An aspartate in a surface loop of the target, a bacterial phospholipid-binding protein of the PBP family, accepts hydrogen bonds from a tyrosine and a threonine of the starting antibody Fv. Every structure and outcome here is a computed prediction, and nothing has been measured in the laboratory.

Target: MQIKSRSFNNEDRIPTRYTCDGEDINPPLDITDIPEEAETLALIMDDPDAPNGTWVHWLIWNIPVINQGFSIDEGVEPADAVYGTNDFDKLEYGGPCPPFGTHRYFFKVYALDRELDLEEGSTKEDLMIEIEKYMIDRAQLIGKYSKK

Starting design: VH: QVQLTESGPGLVAPSQSLSITCTVSGFSLTKHAVHWVRQPPGKGLEWLVVIRRRDREFYNSALKSRLSISKDNSKSQVFLKMNSLQTDDTAMYYCARLSREVYWGQGTTLTVSS VL: DIELTQSPATLSVTPGDSVSLSCRASQSVYYFLHWYQQKSHESPRLLIKYAIILESGIPSRFSGSGSGTDFTLSINSVETEDFGMYFCQQTYPLPITFGGGTKLEIK

A model of the two together, with the target as the first chain:
Amino acid sequence: MQIKSRSFNNEDRIPTRYTCDGEDINPPLDITDIPEEAETLALIMDDPDAPNGTWVHWLIWNIPVINQGFSIDEGVEPADAVYGTNDFDKLEYGGPCPPFGTHRYFFKVYALDRELDLEEGSTKEDLMIEIEKYMIDRAQLIGKYSKK
Amino acid sequence: QVQLTESGPGLVAPSQSLSITCTVSGFSLTKHAVHWVRQPPGKGLEWLVVIRRRDREFYNSALKSRLSISKDNSKSQVFLKMNSLQTDDTAMYYCARLSREVYWGQGTTLTVSS
Amino acid sequence: DIELTQSPATLSVTPGDSVSLSCRASQSVYYFLHWYQQKSHESPRLLIKYAIILESGIPSRFSGSGSGTDFTLSINSVETEDFGMYFCQQTYPLPITFGGGTKLEIK
């Protein structure tokens, strides 16, 4: 399984459009080579370089998998998915907004063999417990960002 | 078993307000979004609104100024309110789950007539 | 908002004929396109989910195909209970939108 963006390469700068300095919308993401046995995807975007430990930006699960590819267009939240509470206390994408320096933002995708029975608004910790039970593959994309 | 059941006033005069209740069973409103969809007689389906957990509401932009949605998780009820009713608001009103598993209520008829 | 255009508006057939109904999206909805049947005075009945997946309890004469913007519902050997309205629905972005429908009627 692979995750890529049409807007930046792995370890490249995340365009300002997808950050707190721009429109603060999610970047486009393309996920390919999804295992045939996968039923759902989960996505975690986080920043391990934040001053007080890892900062969670985006949590999604129960994305339906029908074939070996899935795409999230920029600024789109799939209606069929379930959303968790990020560290901004929101159920939506929160873009890069590092207080200083260049931070790495990890877009982690997990292929799962079932739909999760997990309440909307659950945390990364709750989601990771379920991912560890049912994960069959994973992939990541890294973007970097610094404020001016 | 998952069920959704709509209840409403049936007949309402123009310029009045509508309140329709969707009562759900077999699932929790804390885990699943509920949608409202209407269908005027002999016409297609028009999506109105979704309510999700934690103030996540999304309204049909054409009707947004007249619609409000709320829920009571402990009573397993979703409430649709529509203000300033007109005769073209006459329709069947459905509540539904429109996710990986799909469930529709039976619908409730609203007639707006003087 | 994503517009779903269904064609034809009406399709008149004899039982035993095979038919195809078209749904075109104004923008890609990937595989997030679903097909419903609706008979008079009934709630919509899901037939096909995610473009190609037959819903449990739906006869195998129904099938779906397509992705992106162009989708087809096929009925192999139409039966008398198949007459009615057919709608497509997309669930990719909000707002959720529906097609205008195709009426399948007896010739």
């Amino acid at each position: 399984m692979q995750i890529k963006s049409r807007s930046f390469n792995n370890e490249d700068r995340i365009p300002t459009r997808y950050t707190c300095d721009g429109e603060d919308i999610n970047p486009p993401l393309d996920i390919t080579d999804i295992p045939e046995e996968a039923e759902t995807l989960a996505l975690i975007m986080d920043d391990p370089d934040a001053p007080n430990g890892t900062w969670v930006h985006w949590l999604i699960w129960n994305i339906p998998v029908i074939n070996q590819g899935f795409s999230i267009d920029e600024g789109v939240e799939p209606a069929d998915a379930v959303y968790g509470t990020n560290d901004f206390d929101k159920l939506e994408y929160g873009g890069p907004c590092p207080p200083f320096g260049t931070h790495r933002y990890f877009f982690k995708v997990y292929a799962l063999d079932r739909e999760l029975d997990l309440e909307e608004g659950s945390t990364k910790e709750d989601l990771m417990i379920e991912i560890e039970k049912y994960m069959i593959d994973r992939a990541q994309l890294i973007g970097k960002y610094s404020k001016k | 078993q998952v069920q959704l059941t709509e209840s409403g006033p049936g007949l309402v005069a123009p310029s009045q307000s509508l309140s329709i209740t969707c009562t759900v069973s077999g699932f929790s409103l804390t885990k699943h979004a509920v949608h409202w969809v209407r269908q005027p007689p002999g016409k297609g389906l028009e999506w109105l609104v979704v309510i999700r957990r934690r103030d996540r509401e999304f309204y049909n932009s054409a009707l947004k100024s007249r619609l409000s949605i709320s829920k009571d998780n402990s009573k397993s009820q979703v409430f649709l309110k529509m203000n300033s009713l007109q005769t073209d608001d006459t329709a069947m009103y459905y509540c539904a789950r429109l996710s990986r598993e799909v469930y529709w209520g039976q619908g409730t008829t609203l007639t707006v007539s003087s | 908002d994503i517009e779903l255009t269904q064609s034809p508006a009406t399709l008149s057939v004899t039982p035993g004929d095979s038919v195809s109904l078209s749904c075109r999206a104004s923008q890609s909805v990937y595989y997030f396109l679903h097909w419903y049947q609706q008979k008079s005075h009934e709630s919509p009945r899901l037939l096909i989910k995610y473009a190609i997946i037959l819903e449990s309890g739906i006869p195998s004469r129904f099938s779906g195909s397509g992705s992106g913007t162009d989708f087809t519902l096929s009925i192999n050997s139409v039966e008398t209970e198949d007459f009615g309205m057919y709608f497509c629905q997309q669930t990719y972005p909000l707002p959720i939108t529906f097609g205008g429908g195709t009426k399948l009627e007896i010739k």

Numbering runs sequentially along each chain. Antibody residues are marked heavy or light, and unmarked residues, such as that aspartate, Asp80, are the target's.

## Round 1

Q: What happens on changing heavy lysine 31 to arginine and light isoleucine 96 to leucine?

A: The pair is expected to help, and becomes the working design. Lysine formed a salt bridge with Asp117, while arginine's broader charged tip also bridges to Glu119. Light Leu96 grazes Ala79, where isoleucine had no steady contact.

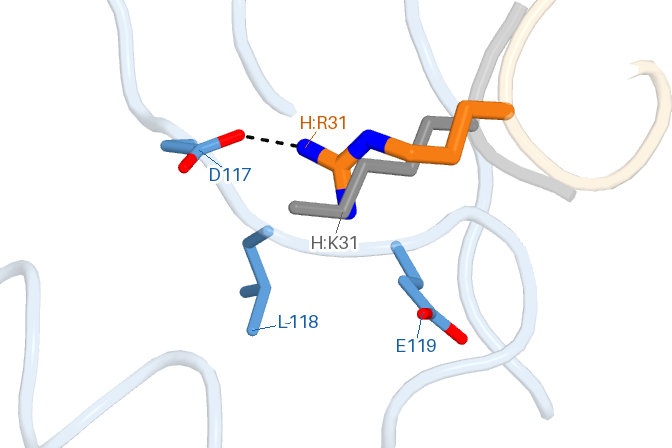
Heavy lysine 31 to arginine beside Asp117 and Glu119, with the old side chain gray, the new orange and target residues blue. Dashes in these pictures mark polar contacts in a single prediction; the text counts only contacts that most of the models share.

## Round 2

Q: What about heavy arginine 31 to tyrosine with light isoleucine 52 to valine?

A: The prediction is essentially unchanged, so neither is kept. Tyrosine lies against Asp117 and Glu119 without salt bridges, and the shorter valine scarcely reaches Ile66. New hydrogen bonds, including heavy Thr30 to Glu119, may compensate.

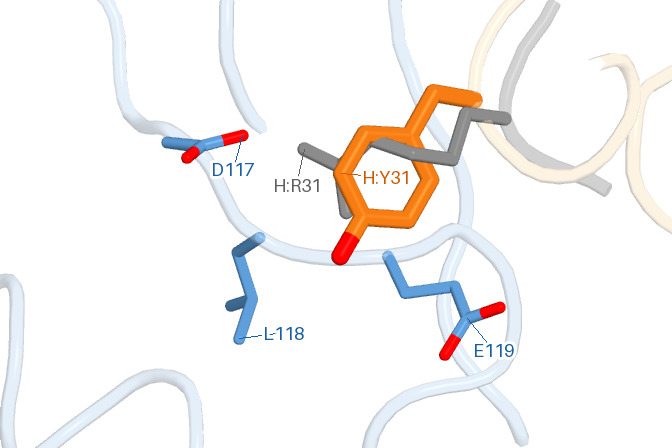
Heavy arginine 31 to tyrosine near Asp117 and Glu119.

## Round 3

Q: Suppose we change heavy arginine 100 to serine, light tyrosine 31 to asparagine and light phenylalanine 32 to asparagine?

A: A large predicted loss follows, with no reliable placement of the antibody. The rings had covered Pro64, Ile66 and Phe70, a greasy patch that small, polar asparagines probably suit poorly. Serine also cannot reproduce arginine's salt bridge with Glu115.

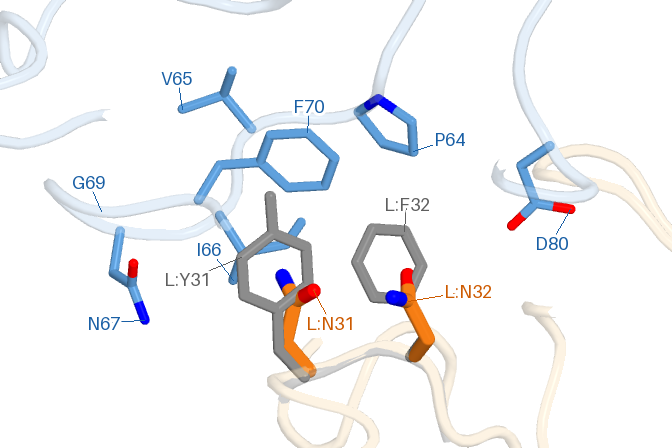
Light tyrosine 31 and phenylalanine 32 to asparagine, overlaid on the earlier pose near Pro64, Ile66 and Phe70.

## Round 4

Q: How does the design fare with heavy arginine 31 to glycine, heavy arginine 54 to alanine and heavy arginine 100 to threonine?

A: It shows a predicted gain, and all three carry forward. Threonine still rests on Pro64 and hydrogen-bonds to Glu115 in place of the salt bridge. Alanine touches Glu120, where arginine touched Leu91. Glycine gives up the bridges to Asp117 and Glu119, so these appear dispensable here.

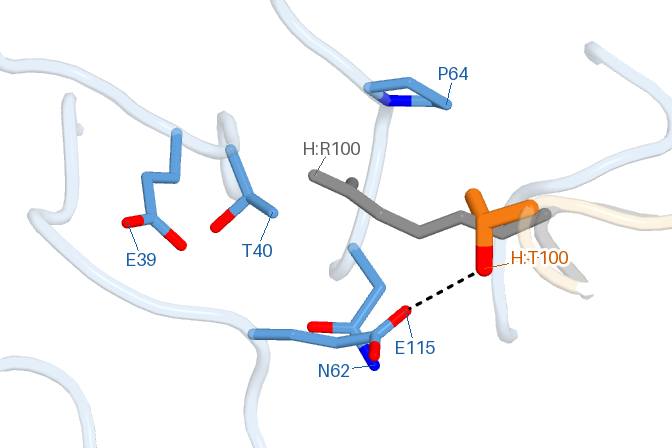
Heavy arginine 100 to threonine near Pro64 and Glu115.

## Round 5

Q: What comes of light tyrosine 30 to valine, light tyrosine 50 to isoleucine and light tyrosine 92 to phenylalanine?

A: These are expected to hurt badly, and the model finds no convincing arrangement. The tyrosines had hydrogen-bonded to Asp73, to Asp80, and to the backbone of Ser71 and Asp73, respectively. Every replacement lacks a hydroxyl, a plausible cause.

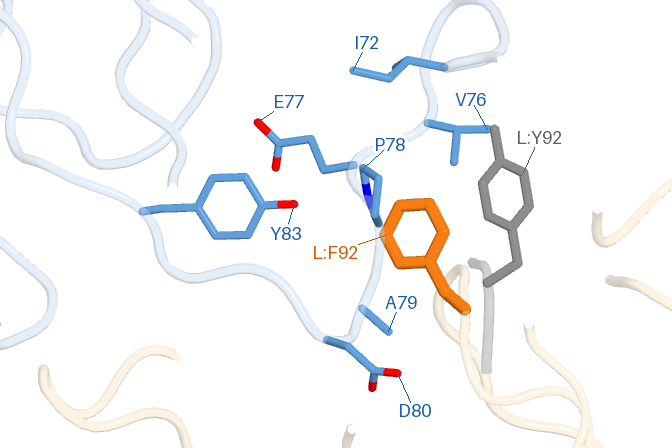
Light tyrosine 92 to phenylalanine, overlaid on the earlier pose near Val76 and Ala79.

## Round 6

Q: And light phenylalanine 32 to leucine, light isoleucine 52 to threonine and light tyrosine 92 to isoleucine?

A: The predicted loss is large, leaving the binding geometry uncertain. Flat rings had rested on Pro64, Phe70 and Val76, and branched chains may fit less well. Threonine puts a polar group where isoleucine met Ile66.

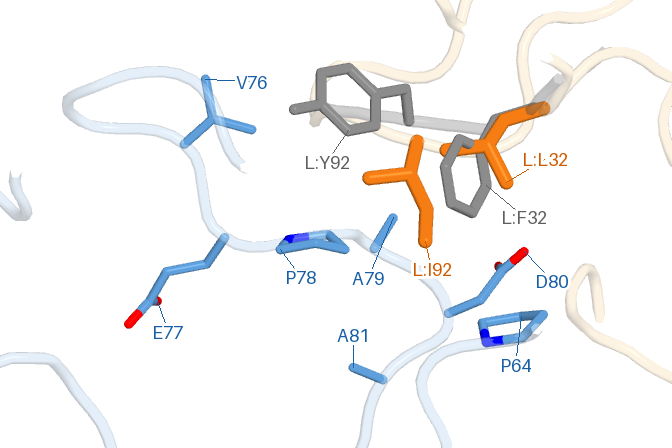
Light tyrosine 92 to isoleucine and phenylalanine 32 to leucine, overlaid on the earlier pose near Pro64 and Val76.

## Round 7

Q: What if we change heavy leucine 98 to asparagine, light phenylalanine 32 to asparagine and light isoleucine 53 to valine?

A: This is expected to hurt greatly, and no dependable complex emerges. Heavy Leu98 had only brushed Asp80, so the likelier cause is reduced nonpolar cover on Pro64 and Phe70 from light 32, or on Ile66 from light 53.

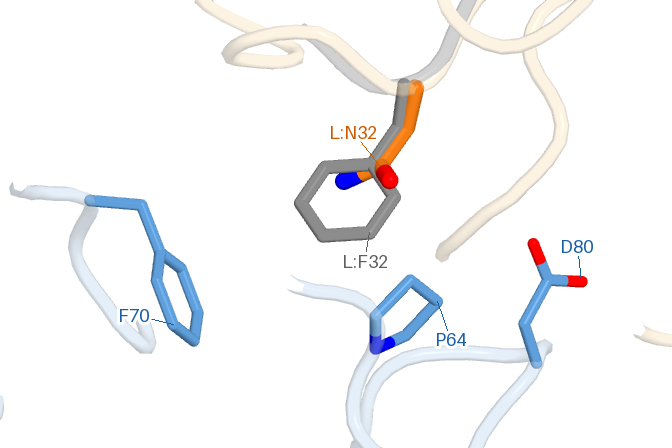
Light phenylalanine 32 to asparagine, overlaid on the earlier pose near Pro64 and Phe70.

## Round 8

Q: Where do heavy arginine 56 to threonine, light tyrosine 31 to leucine and light leucine 94 to phenylalanine lead?

A: They bring a large predicted loss. Light Leu31 keeps Ile66 and Asn67 but loses Phe70 and Pro64, including the hydrogen bond to the proline's backbone. Threonine touches Leu91 without arginine's backbone hydrogen bond, while phenylalanine meets Ala79 as leucine did.

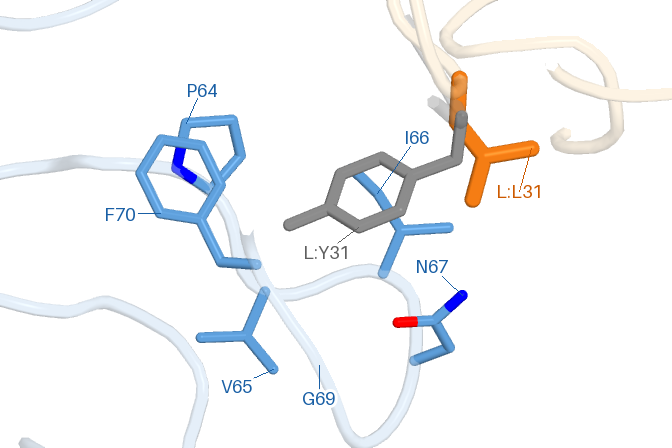
Light tyrosine 31 to leucine near Pro64, Ile66 and Phe70.

## Round 9

Q: What follows from heavy arginine 53 to tyrosine, light threonine 91 to alanine and light proline 93 to lysine?

A: The set is expected to hurt severely. Tyrosine adds contact with Glu119 and lysine settles against Val76, but alanine cannot make threonine's hydrogen bond to Asp80. That missing bond, or a loop loosened without proline, may be responsible.

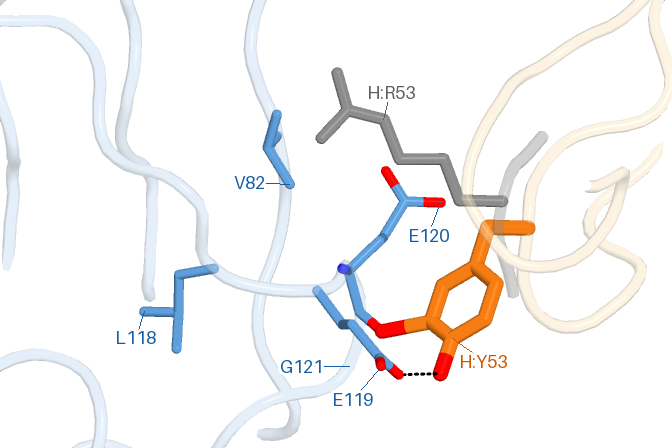
Heavy arginine 53 to tyrosine beside Glu119 and Glu120.

## Round 10

Q: How about heavy alanine 54 to leucine, light tyrosine 50 to leucine and light proline 93 to leucine?

A: The result is a predicted loss. Light Leu50 still covers Pro64 and Ile66 but cannot hydrogen-bond to Asp80. Heavy 54 loses Glu120, and heavy Glu101 comes near the like-charged Glu115. Closer contact between light 93 and Val76 apparently cannot compensate.

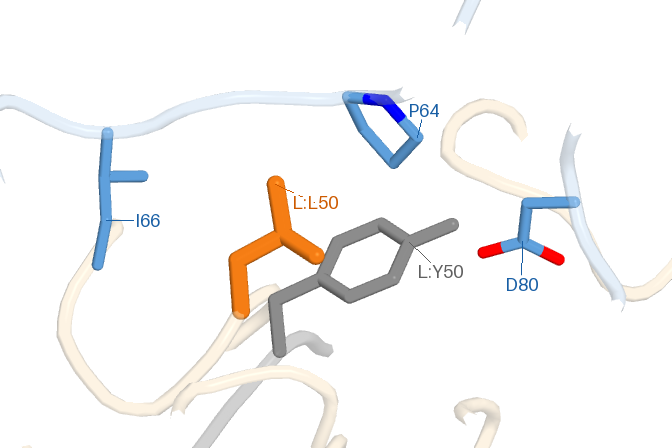
Light tyrosine 50 to leucine near Pro64, Ile66 and Asp80.

## Round 11

Q: What results from heavy glycine 31 to arginine, heavy arginine 53 to glutamine and light leucine 94 to tyrosine?

A: Together they are expected to help, and they enter the working design. Arginine restores the salt bridges with Asp117 and Glu119, the clearest new contacts, though its share is not isolated. Glutamine keeps the contact with Glu120, and tyrosine the one with Ala79.

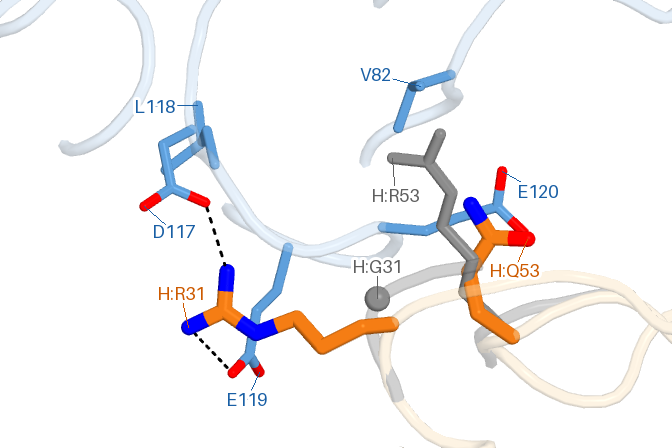
Heavy arginine 53 to glutamine and glycine 31 to arginine near Asp117, Glu119 and Glu120.

## Round 12

Q: What is the effect of heavy glutamine 53 to histidine with light tyrosine 31 to arginine?

A: We get a predicted loss. Histidine meets Glu120 as glutamine did, but arginine retains only Ile66, losing Pro64 and Asn67. A flexible, charged chain seems a poor substitute for the ring on this uncharged patch.

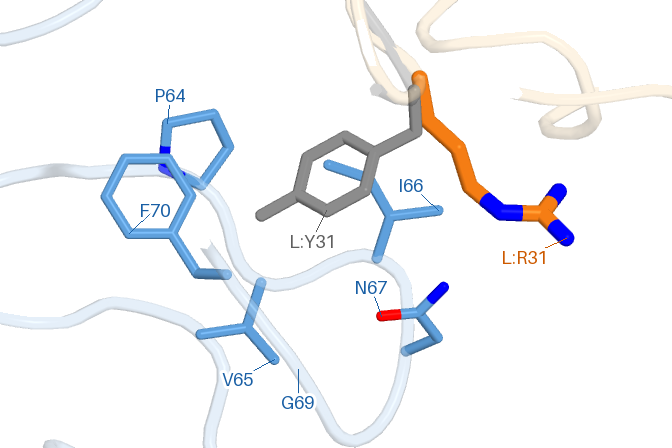
Light tyrosine 31 to arginine near Pro64, Ile66 and Asn67.

## Round 13

Q: Suppose we try light phenylalanine 32 to leucine, light tyrosine 50 to lysine and light tyrosine 92 to histidine?

A: A large loss is predicted. Leucine preserves the contacts with Pro64 and Phe70, but lysine, despite its charge, abandons Asp80 and touches only Ile66. Histidine keeps just the backbone-to-backbone bond with Ala79, perhaps being too short to reach Ser71 and Asp73.

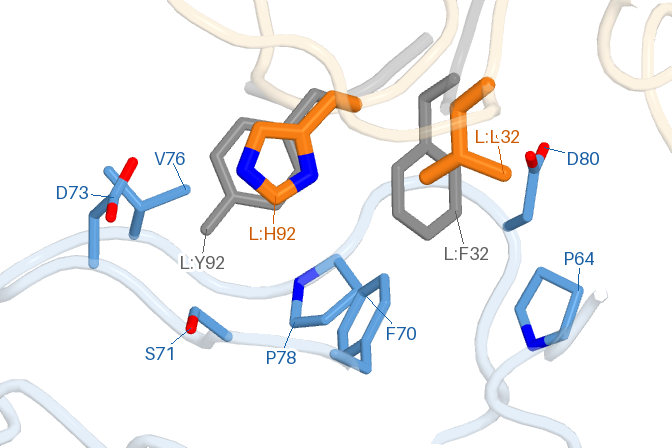
Light tyrosine 92 to histidine and phenylalanine 32 to leucine near Pro64, Phe70, Ser71 and Asp73.

## Round 14

Q: What do heavy arginine 31 to phenylalanine and heavy arginine 52 to valine do?

A: They are expected to hurt. Phenylalanine trades salt bridges for packing along Asp117 to Glu119. Valine loses the bridge to Glu120, the contact with Tyr83 and the hydrogen bonds to the Ala79 and Ala81 backbone. Since heavy 31 tolerated tyrosine earlier, heavy 52 is the likelier cause.

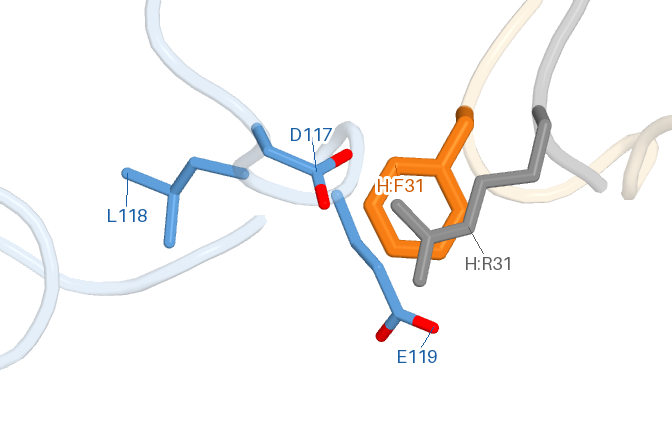
Heavy arginine 31 to phenylalanine beside Asp117, Leu118 and Glu119.

## What the predictions favor

The best design comes from round 11, with a confidently modelled interface and a large predicted gain over the start.

Final design: VH: QVQLTESGPGLVAPSQSLSITCTVSGFSLTRHAVHWVRQPPGKGLEWLVVIRQADREFYNSALKSRLSISKDNSKSQVFLKMNSLQTDDTAMYYCARLSTEVYWGQGTTLTVSS VL: DIELTQSPATLSVTPGDSVSLSCRASQSVYYFLHWYQQKSHESPRLLIKYAIILESGIPSRFSGSGSGTDFTLSINSVETEDFGMYFCQQTYPYPLTFGGGTKLEIK

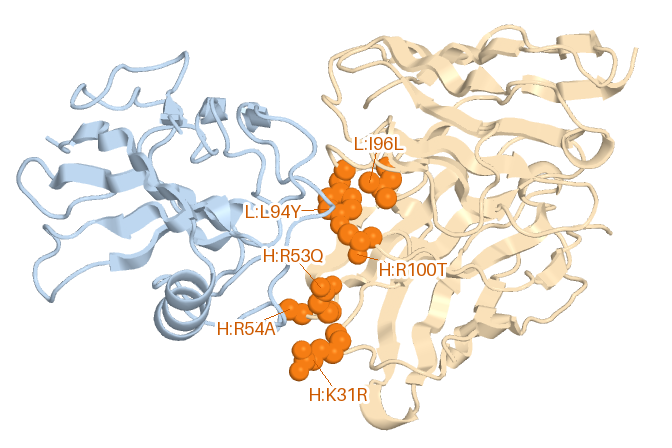
The final complex, with the target pale blue, the antibody pale orange and side chains that differ from the start as orange spheres.

Because edits came in groups, individual roles are inferred. The predictions favor aromatic rings at light 31, 32 and 50 over the patch formed by Pro64, Ile66 and Phe70. They also favor hydroxyls: light Tyr50 and Thr91 for Asp80, light Tyr30 for Asp73, and light Tyr92 for the Ser71 and Asp73 backbone.

On the acidic side, they favor arginine at heavy 52 for Glu120 and the nearby backbone, and at heavy 56 for Glu77. Arginine suits heavy 31 but is optional, and heavy 53, 54 and 100 can do without positive charge. Avoid shrinking the light chain's contact rings, removing its hydroxyls or replacing its tyrosines with charged chains.